Nanobody edits against a DUF3263 domain-containing protein

The target is a DUF3263 domain-containing protein from Nocardioides, possibly a single domain of it: MEAITEGLTEFDREILELERQWWKYPAAKESAIRERWDISATRYYQLLNVLIDRPEALEYDPMLVRRLHRVRDARRDRRSQDRALST

The starting nanobody, numbered sequentially along the chain, is: EVQLVESGGGLVQAGESLRLSCAASGSIAGAVKLGWYRQPPGKQREGVAAIYIDGDISYAESVKGRFAISKANAKNTVYLQMNSLRPEDTAVYYCKVSNTGGSYWGQGTQVTVSS

Predicted starting complex, target first:
Amino acid sequence: MEAITEGLTEFDREILELERQWWKYPAAKESAIRERWDISATRYYQLLNVLIDRPEALEYDPMLVRRLHRVRDARRDRRSQDRALST
Amino acid sequence: EVQLVESGGGLVQAGESLRLSCAASGSIAGAVKLGWYRQPPGKQREGVAAIYIDGDISYAESVKGRFAISKANAKNTVYLQMNSLRPEDTAVYYCKVSNTGGSYWGQGTQVTVSS
């Protein structure tokens, strides 16, 4: 059976589409998010973080999701290193 | 494209309760954010309570413990239970629904709390 898009909501797909776009200015991305959905950048990224761990997201856009995982993992590694250095 | 109609406002005494309703003309089940806002006399509109698509709920600090937001997806309705009302809660209360197509406002319902 083909990937079932019923596992991703319309909002889930729109998040991935927005991440596919190249954003020259982070503030422009955050303004677009606020204008479109009335949510903060912080909340948007919390929702994105959960979304990219779902198998349906990987199936929908494997290259994007793998890239987003790599960016998140790099940030987590830096955060862990910073905590260890500040003990 | 989503029409919202607030109801349940009125004049009440301090310490009393009110329940506001916001009936939507379309489904709210997939909404990114469902919120209540208020505009006190002579002041800017401010956020009161919100439900997000992941089920998380937020409140303005001034209403925590007194107000409760909820929804009934089957009735396409958002609610605001307002307990222990104070005169400073006097405002026009607005419902807002944000979905993938955009954000939509109701016309508001007046809540007046007298001492």

All structures and binding effects described here are computed predictions, and none is a measurement.

1. We begin with two edits in the binder's CDR3, Ser98Ala and Ser103Leu, and computed binding goes up. Both serines only graze the target, Ser98 near Trp37 and Asp38, and Ser103 near Arg36 and Asp38. Their replacements both pack against target Trp37. A tryptophan ring offers a broad, largely nonpolar surface, which plausibly suits a methyl group or a leucine better than a hydroxyl. We cannot divide the credit between the edits, and both go forward in what is now the current lead.

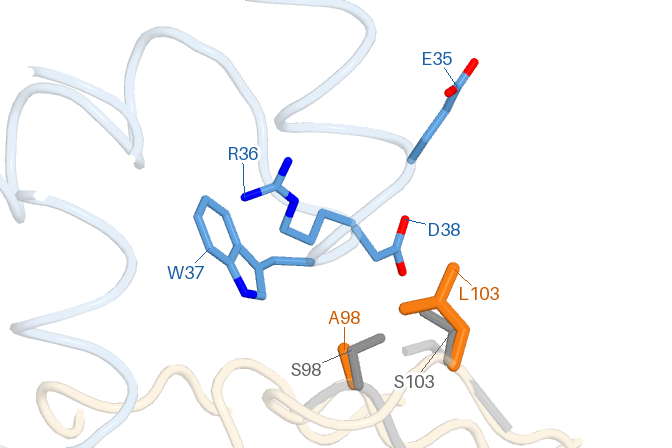
Ser98Ala and Ser103Leu beside target Arg36, Trp37 and Asp38, with old side chains in gray, new ones in orange and target residues in blue. Here and below, any dashes link polar atoms that lie close in one sampled model; the text follows the consensus of the predictions, so the two can differ.

2. Next come Tyr52Trp in CDR2 and Thr100Ser in CDR3, a pair computed to be strongly unfavorable. In the current lead, Tyr52 rests on target Ile39 and Arg43, while Thr100 hydrogen-bonds to target Glu10 and packs on Glu10, Phe11 and Glu14. The variant has no reliable docked position, so we have no new contacts to read. Tryptophan may be too bulky, or serine may miss threonine's methyl group. Neither edit is kept.

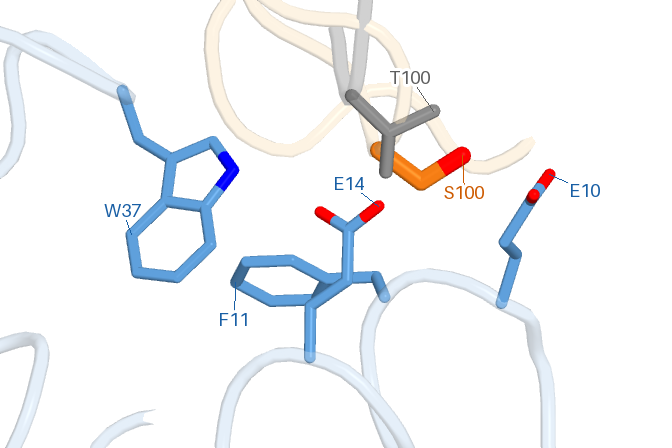
Thr100Ser with target Glu10, Phe11, Glu14 and Trp37.

3. Gly30Leu, in CDR1, is predicted to strengthen binding. The glycine has no lasting contact with the target, and the leucine just brushes target Ile4 and Thr9. Meanwhile, binder Val32 loses its packing against target Ile39. A little extra nonpolar contact or a less flexible loop might help, but these contacts do not really explain the gain. Leu30 joins the current lead.

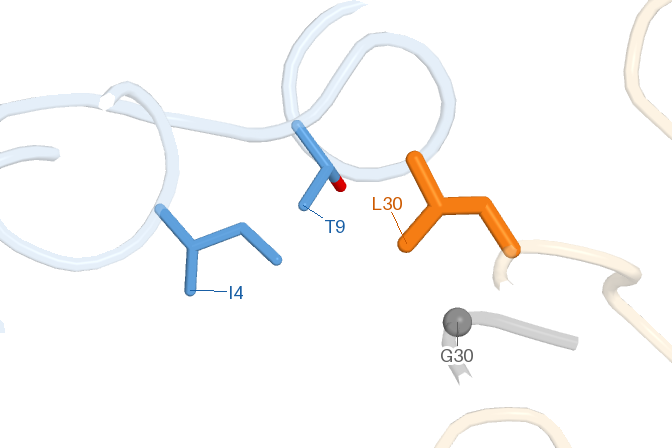
Gly30Leu with target Ile4 and Thr9.

4. With Gly101Tyr in CDR3, computed binding goes down. Gly101 makes no steady contact, and the tyrosine reaches target Glu10 only lightly. One reading is that, in this version of the loop, the binder gives up glycine's backbone freedom for a ring that finds little to rest on. The current lead keeps its glycine.

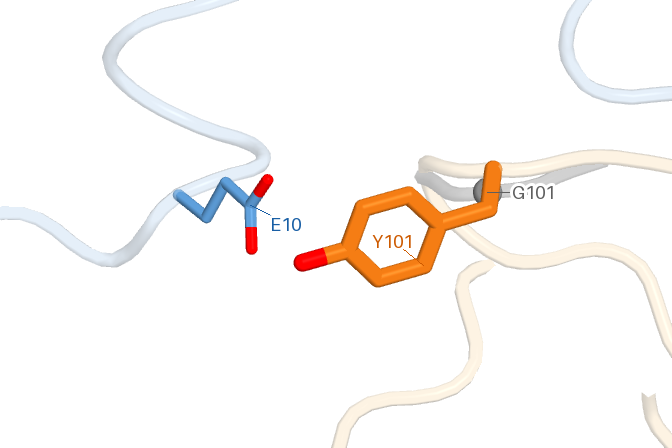
Gly101Tyr with target Glu10.

5. This variant combines Val32Leu and Lys33Arg in CDR1 with Ala50Phe in CDR2, and it is predicted to weaken binding greatly. In the current lead, Val32 packs on target Phe11 and Trp37. Lys33 forms a salt bridge with target Asp38, hydrogen-bonds to that residue's backbone and packs on Asp38 and Ile39, although it also lies near the like charge of target Arg34. Ala50 has no steady contact. All three replacements are larger, so crowding could be why the variant finds no dependable pose, but we cannot single out a cause. All three are dropped.

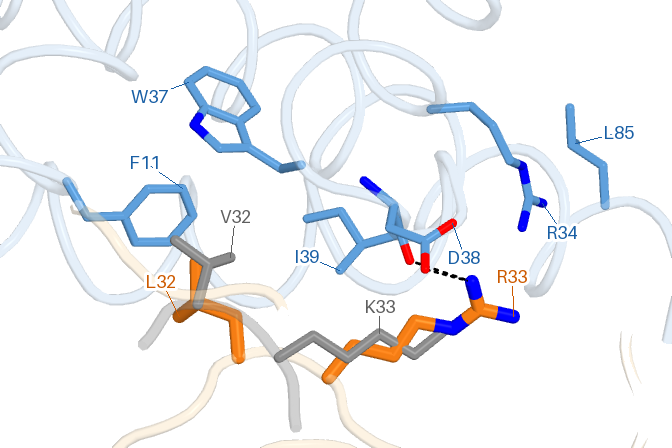
Val32Leu and Lys33Arg with target Phe11, Arg34, Trp37, Asp38 and Ile39.

6. Asp56Ile, in CDR2, leaves computed binding about where it is. The aspartate's salt bridge to target Arg43 gives way to isoleucine packing on the same arginine, and nearby binder Asp54 picks up a salt bridge to it. Arginine offers both a charged tip and a stretch of hydrocarbon, so the two new contacts may make up for the lost one. The current lead retains Asp56.

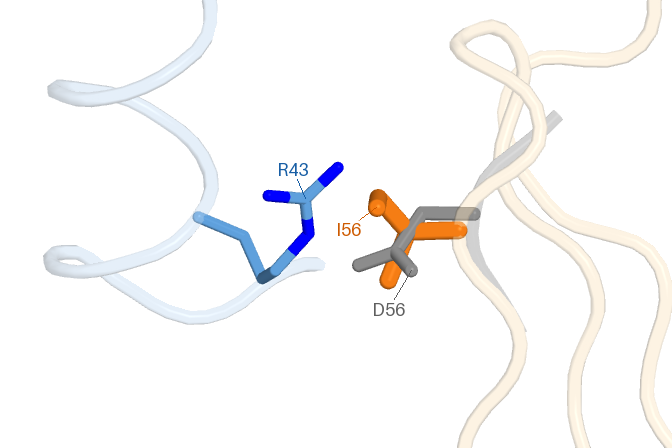
Asp56Ile with target Arg43.

7. Now take Lys33Arg, Tyr52His and Leu103Ser together: computed binding falls steeply. These edits alter the lysine paired with target Asp38, shrink the ring lying on target Ile39 and Arg43, and remove the leucine from target Trp37. No trustworthy complex emerges. Arginine keeps the positive charge but has a different reach and shape, which may matter here, though either of the other edits could also be responsible. The current lead stands.

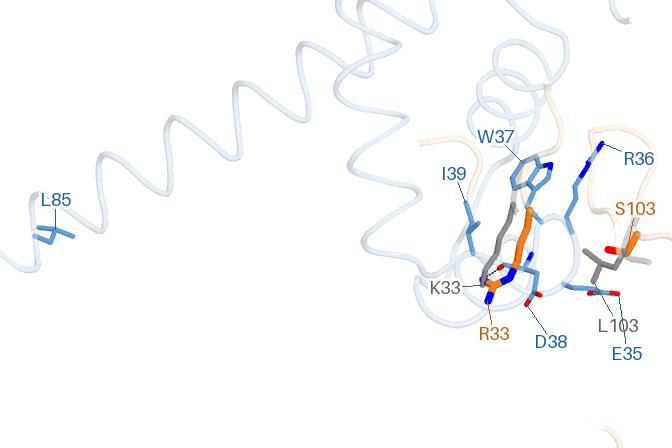
Lys33Arg and Leu103Ser with target Arg36, Trp37, Asp38 and Ile39.

8. The pairing of Lys33Val with Asp56Ala is computed to be highly unfavorable. This time we do have a pose to inspect. Val33 merely skims target Trp37, Asp38 and Ile39, and the lysine's salt bridge and hydrogen bond are gone. Ala56 hardly reaches target Arg43, though binder Asp54 again supplies a salt bridge there. Since variant 6 tolerates the loss of Asp56, the missing lysine is the likelier cause, even if alanine is not an equivalent test to isoleucine. We keep neither edit.

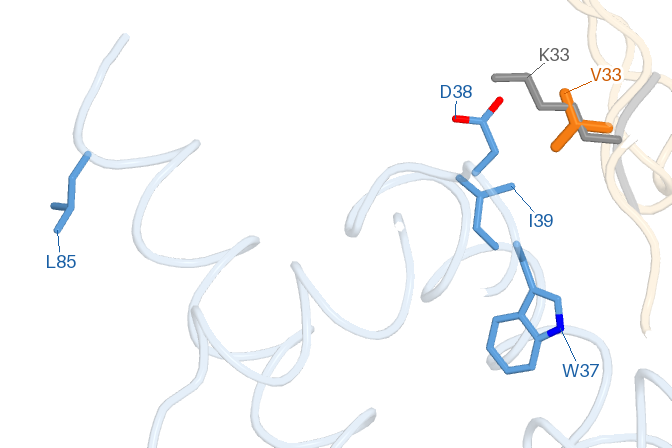
Lys33Val with target Trp37, Asp38 and Ile39.

9. Val32Trp, on its own, is predicted to weaken binding severely. Valine sits against two aromatic side chains of the target, Phe11 and Trp37, and with tryptophan in its place the binder no longer docks convincingly. Both residues are hydrophobic, so the natural inference is that the space suits a compact side chain and cannot take a double ring. That also fits variant 5, which includes the larger Leu32. Valine stays.

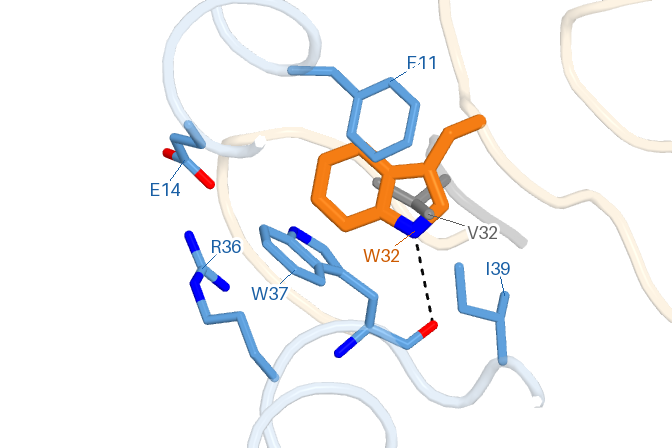
Val32Trp with target Phe11, Trp37 and Ile39.

10. For Asp56Thr, the predicted effect on binding is roughly neutral. Threonine trades the salt bridge to target Arg43 for a hydrogen bond to the same residue. We have now seen a charged, a nonpolar and a neutral polar side chain fare about equally at binder position 56, which suggests that it is permissive as long as Arg43 has some partner. The current lead is unchanged.

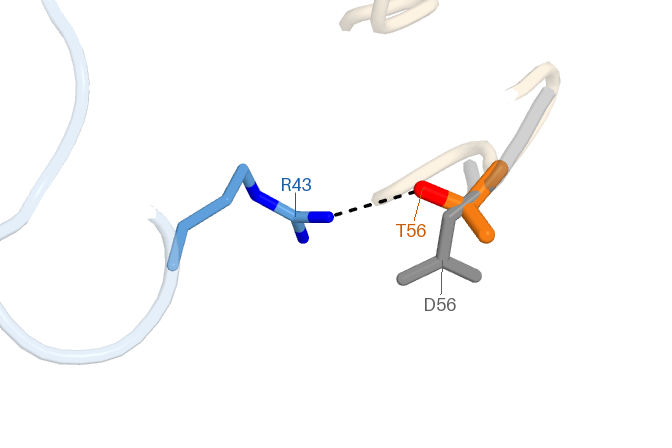
Asp56Thr with target Arg43.

11. When Tyr52Glu is combined with Lys96Tyr in CDR3, computed binding drops sharply. Tyr52 normally lies on target Ile39 and Arg43, and Lys96 packs against target Asp38 and forms the binder's second salt bridge to it. The variant cannot be placed on the target with confidence. Glutamate could in principle pair with Arg43, but it is a poor cover for Ile39, and tyrosine at 96 cannot replace a positive charge. Either loss might be enough, and both edits are discarded.

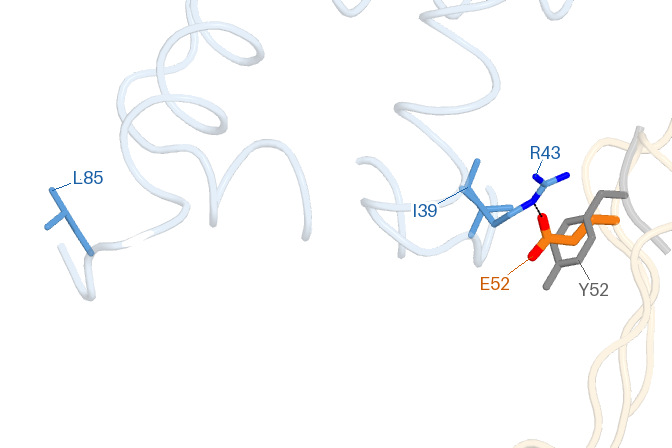
Tyr52Glu with target Ile39 and Arg43.

12. Three edits, Leu30Asp, Lys33Leu and Thr100Gly, are together computed to be very unfavorable. They put a charge where leucine brushes target Ile4 and Thr9, remove a positive partner of target Asp38, and strip away the side chain that meets target Glu10, Phe11 and Glu14. With three contact sites changed and no credible pose, we cannot apportion the damage. None is carried forward.

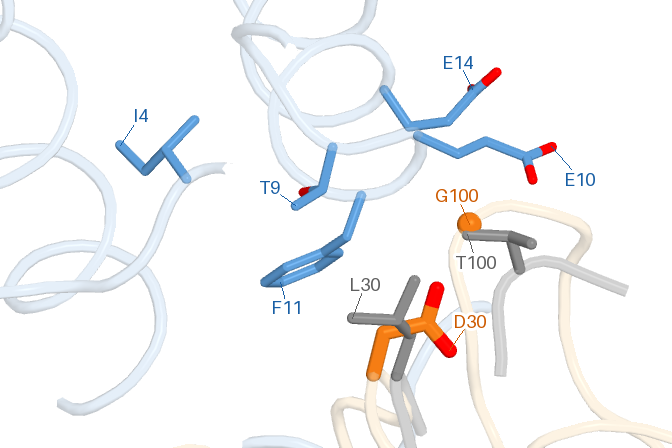
Leu30Asp and Thr100Gly with target Ile4, Thr9, Glu10, Phe11 and Glu14.

13. Tyr52Pro arrives with Asn99Ile in CDR3, and the pair is predicted to weaken binding by a wide margin. Asn99 has only glancing contact with target Arg36 and Trp37, whereas Tyr52 packs on target Ile39 and Arg43. The variant's placement is again uncertain. Proline removes the aromatic ring and constrains the backbone, making it the more obvious suspect, although Ile99 is not tested separately. We stay with the current lead.

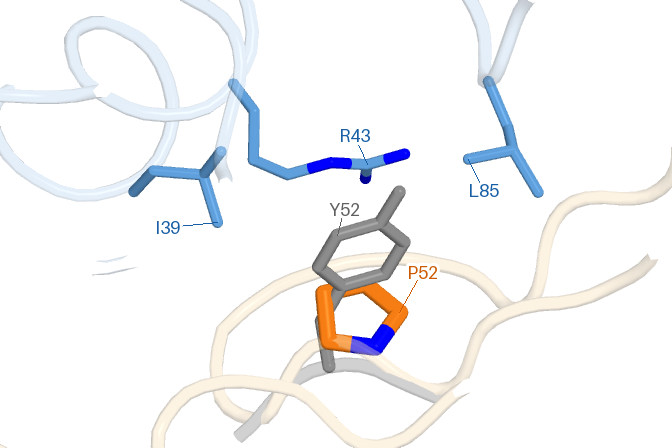
Tyr52Pro with target Ile39 and Arg43, with the variant laid onto the earlier design's pose.

14. With Ala50Ile and Thr100Arg, computed binding goes far down. Arginine might seem a good match for target Glu10 and Glu14, but the threonine it replaces also packs on target Phe11, and a long, charged side chain may not fit that spot. Isoleucine adds bulk at binder position 50, where alanine has no steady target contact, and could disturb its neighbors. No reliable pose is available to distinguish these ideas, and both edits are set aside.

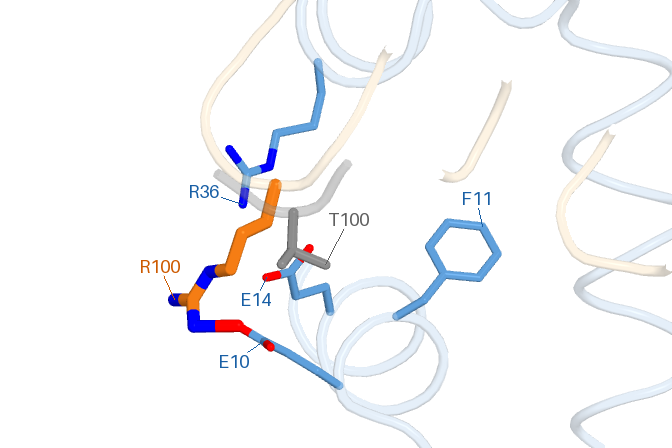
Thr100Arg with target Glu10, Phe11 and Glu14.

15. Leu30Asp and Thr100Gly, now with Lys33 left in place, are computed to be strongly unfavorable. Asp30 packs on target Thr9, while Gly100 loses threonine's hydrogen bond and packing, leaving only faint contacts around target Glu10, Phe11 and Glu14. Elsewhere, binder Val32 regains target Ile39, Asp54 forms a salt bridge with target Arg43, and Asn99 makes a backbone hydrogen bond to target Trp37, yet these additions do not compensate. The emptied site at 100 is a plausible cause, though Asp30 may contribute. Compared with variant 12, keeping Lys33 restores a readable pose, which suggests that the lysine helps to seat the binder. The current lead holds.

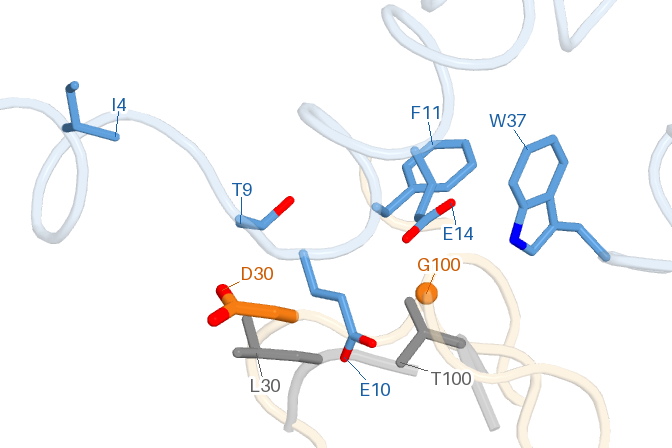
Leu30Asp and Thr100Gly with target Thr9, Glu10, Phe11, Glu14 and Trp37.

16. Here we combine Ala29Ser in CDR1 with Asn99Arg and Gly101Tyr in CDR3, and the result is computed to be favorable. Ser29, like the alanine, makes no steady contact, and Arg99 grazes target Arg36 and Trp37 much as asparagine does. Tyr101, however, packs on target Glu10 and Glu14 and hydrogen-bonds to Glu14. Binder Thr100 exchanges its hydrogen bond to Glu10 for a backbone hydrogen bond to target Trp37, and Leu103 adds packing on target Arg36. Since Gly101Tyr alone lowers computed binding in variant 4, one or both companion edits appear to matter, perhaps by shifting the loop so that the ring can settle. All three are kept.

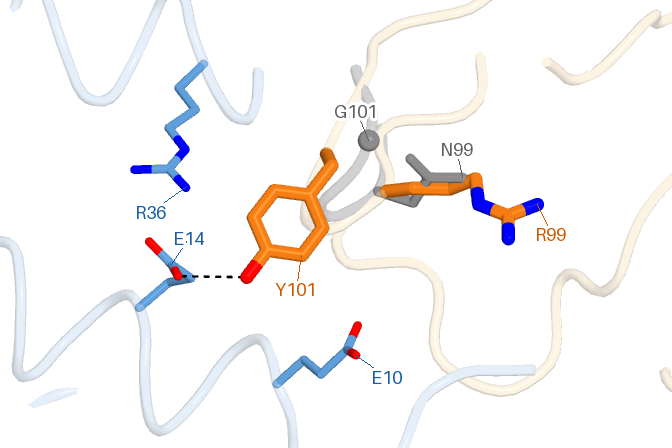
Asn99Arg and Gly101Tyr with target Glu10, Glu14 and Arg36.

Variant 16 is the best design overall. It carries Ala29Ser, Gly30Leu, Ser98Ala, Asn99Arg, Gly101Tyr and Ser103Leu, its modelled interface is confident, and its predicted binding is far stronger than that of the starting nanobody. Its sequence is: EVQLVESGGGLVQAGESLRLSCAASGSISLAVKLGWYRQPPGKQREGVAAIYIDGDISYAESVKGRFAISKANAKNTVYLQMNSLRPEDTAVYYCKVARTYGLYWGQGTQVTVSS

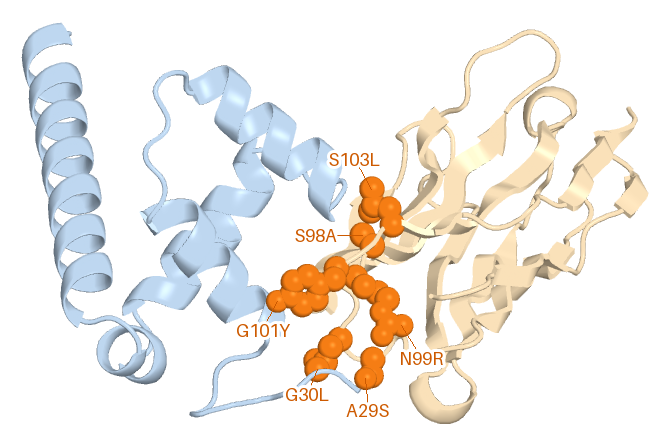
The whole final complex, with the target in pale blue, the binder in pale orange and the side chains that differ from the start as orange spheres.

So what does this target want from a binder? The predictions favor compact nonpolar packing around target Phe11 and Trp37. Binder Val32 touches both, Ala98 and Leu103 cover Trp37, and Ile53 meets Phe11 and Leu47. They also favor positive and polar partners for target Asp38, namely salt bridges from binder Lys33 and Lys96 and a hydrogen bond from the binder's framework Tyr37. Of these supporting residues, Tyr37 and Ile53 are never edited, so their roles are read from the structure alone.

Against target Ile39 and Arg43, the predictions favor tyrosine at binder position 52, while position 56 accepts aspartate, isoleucine or threonine. Beside target Glu10 and Glu14, they favor the small, branched Thr100, with Tyr101 helping only in the company of Ser29 and Arg99. At the edge of the site, leucine is preferred to glycine at binder position 30.

The clearest thing to avoid is a bulky residue such as tryptophan at binder position 32. Every variant that replaces Lys33, Ala50, Tyr52, Lys96 or Thr100 also loses heavily in predicted binding, although always alongside other edits. The predictions therefore favor preserving that core and adding contacts around its rim.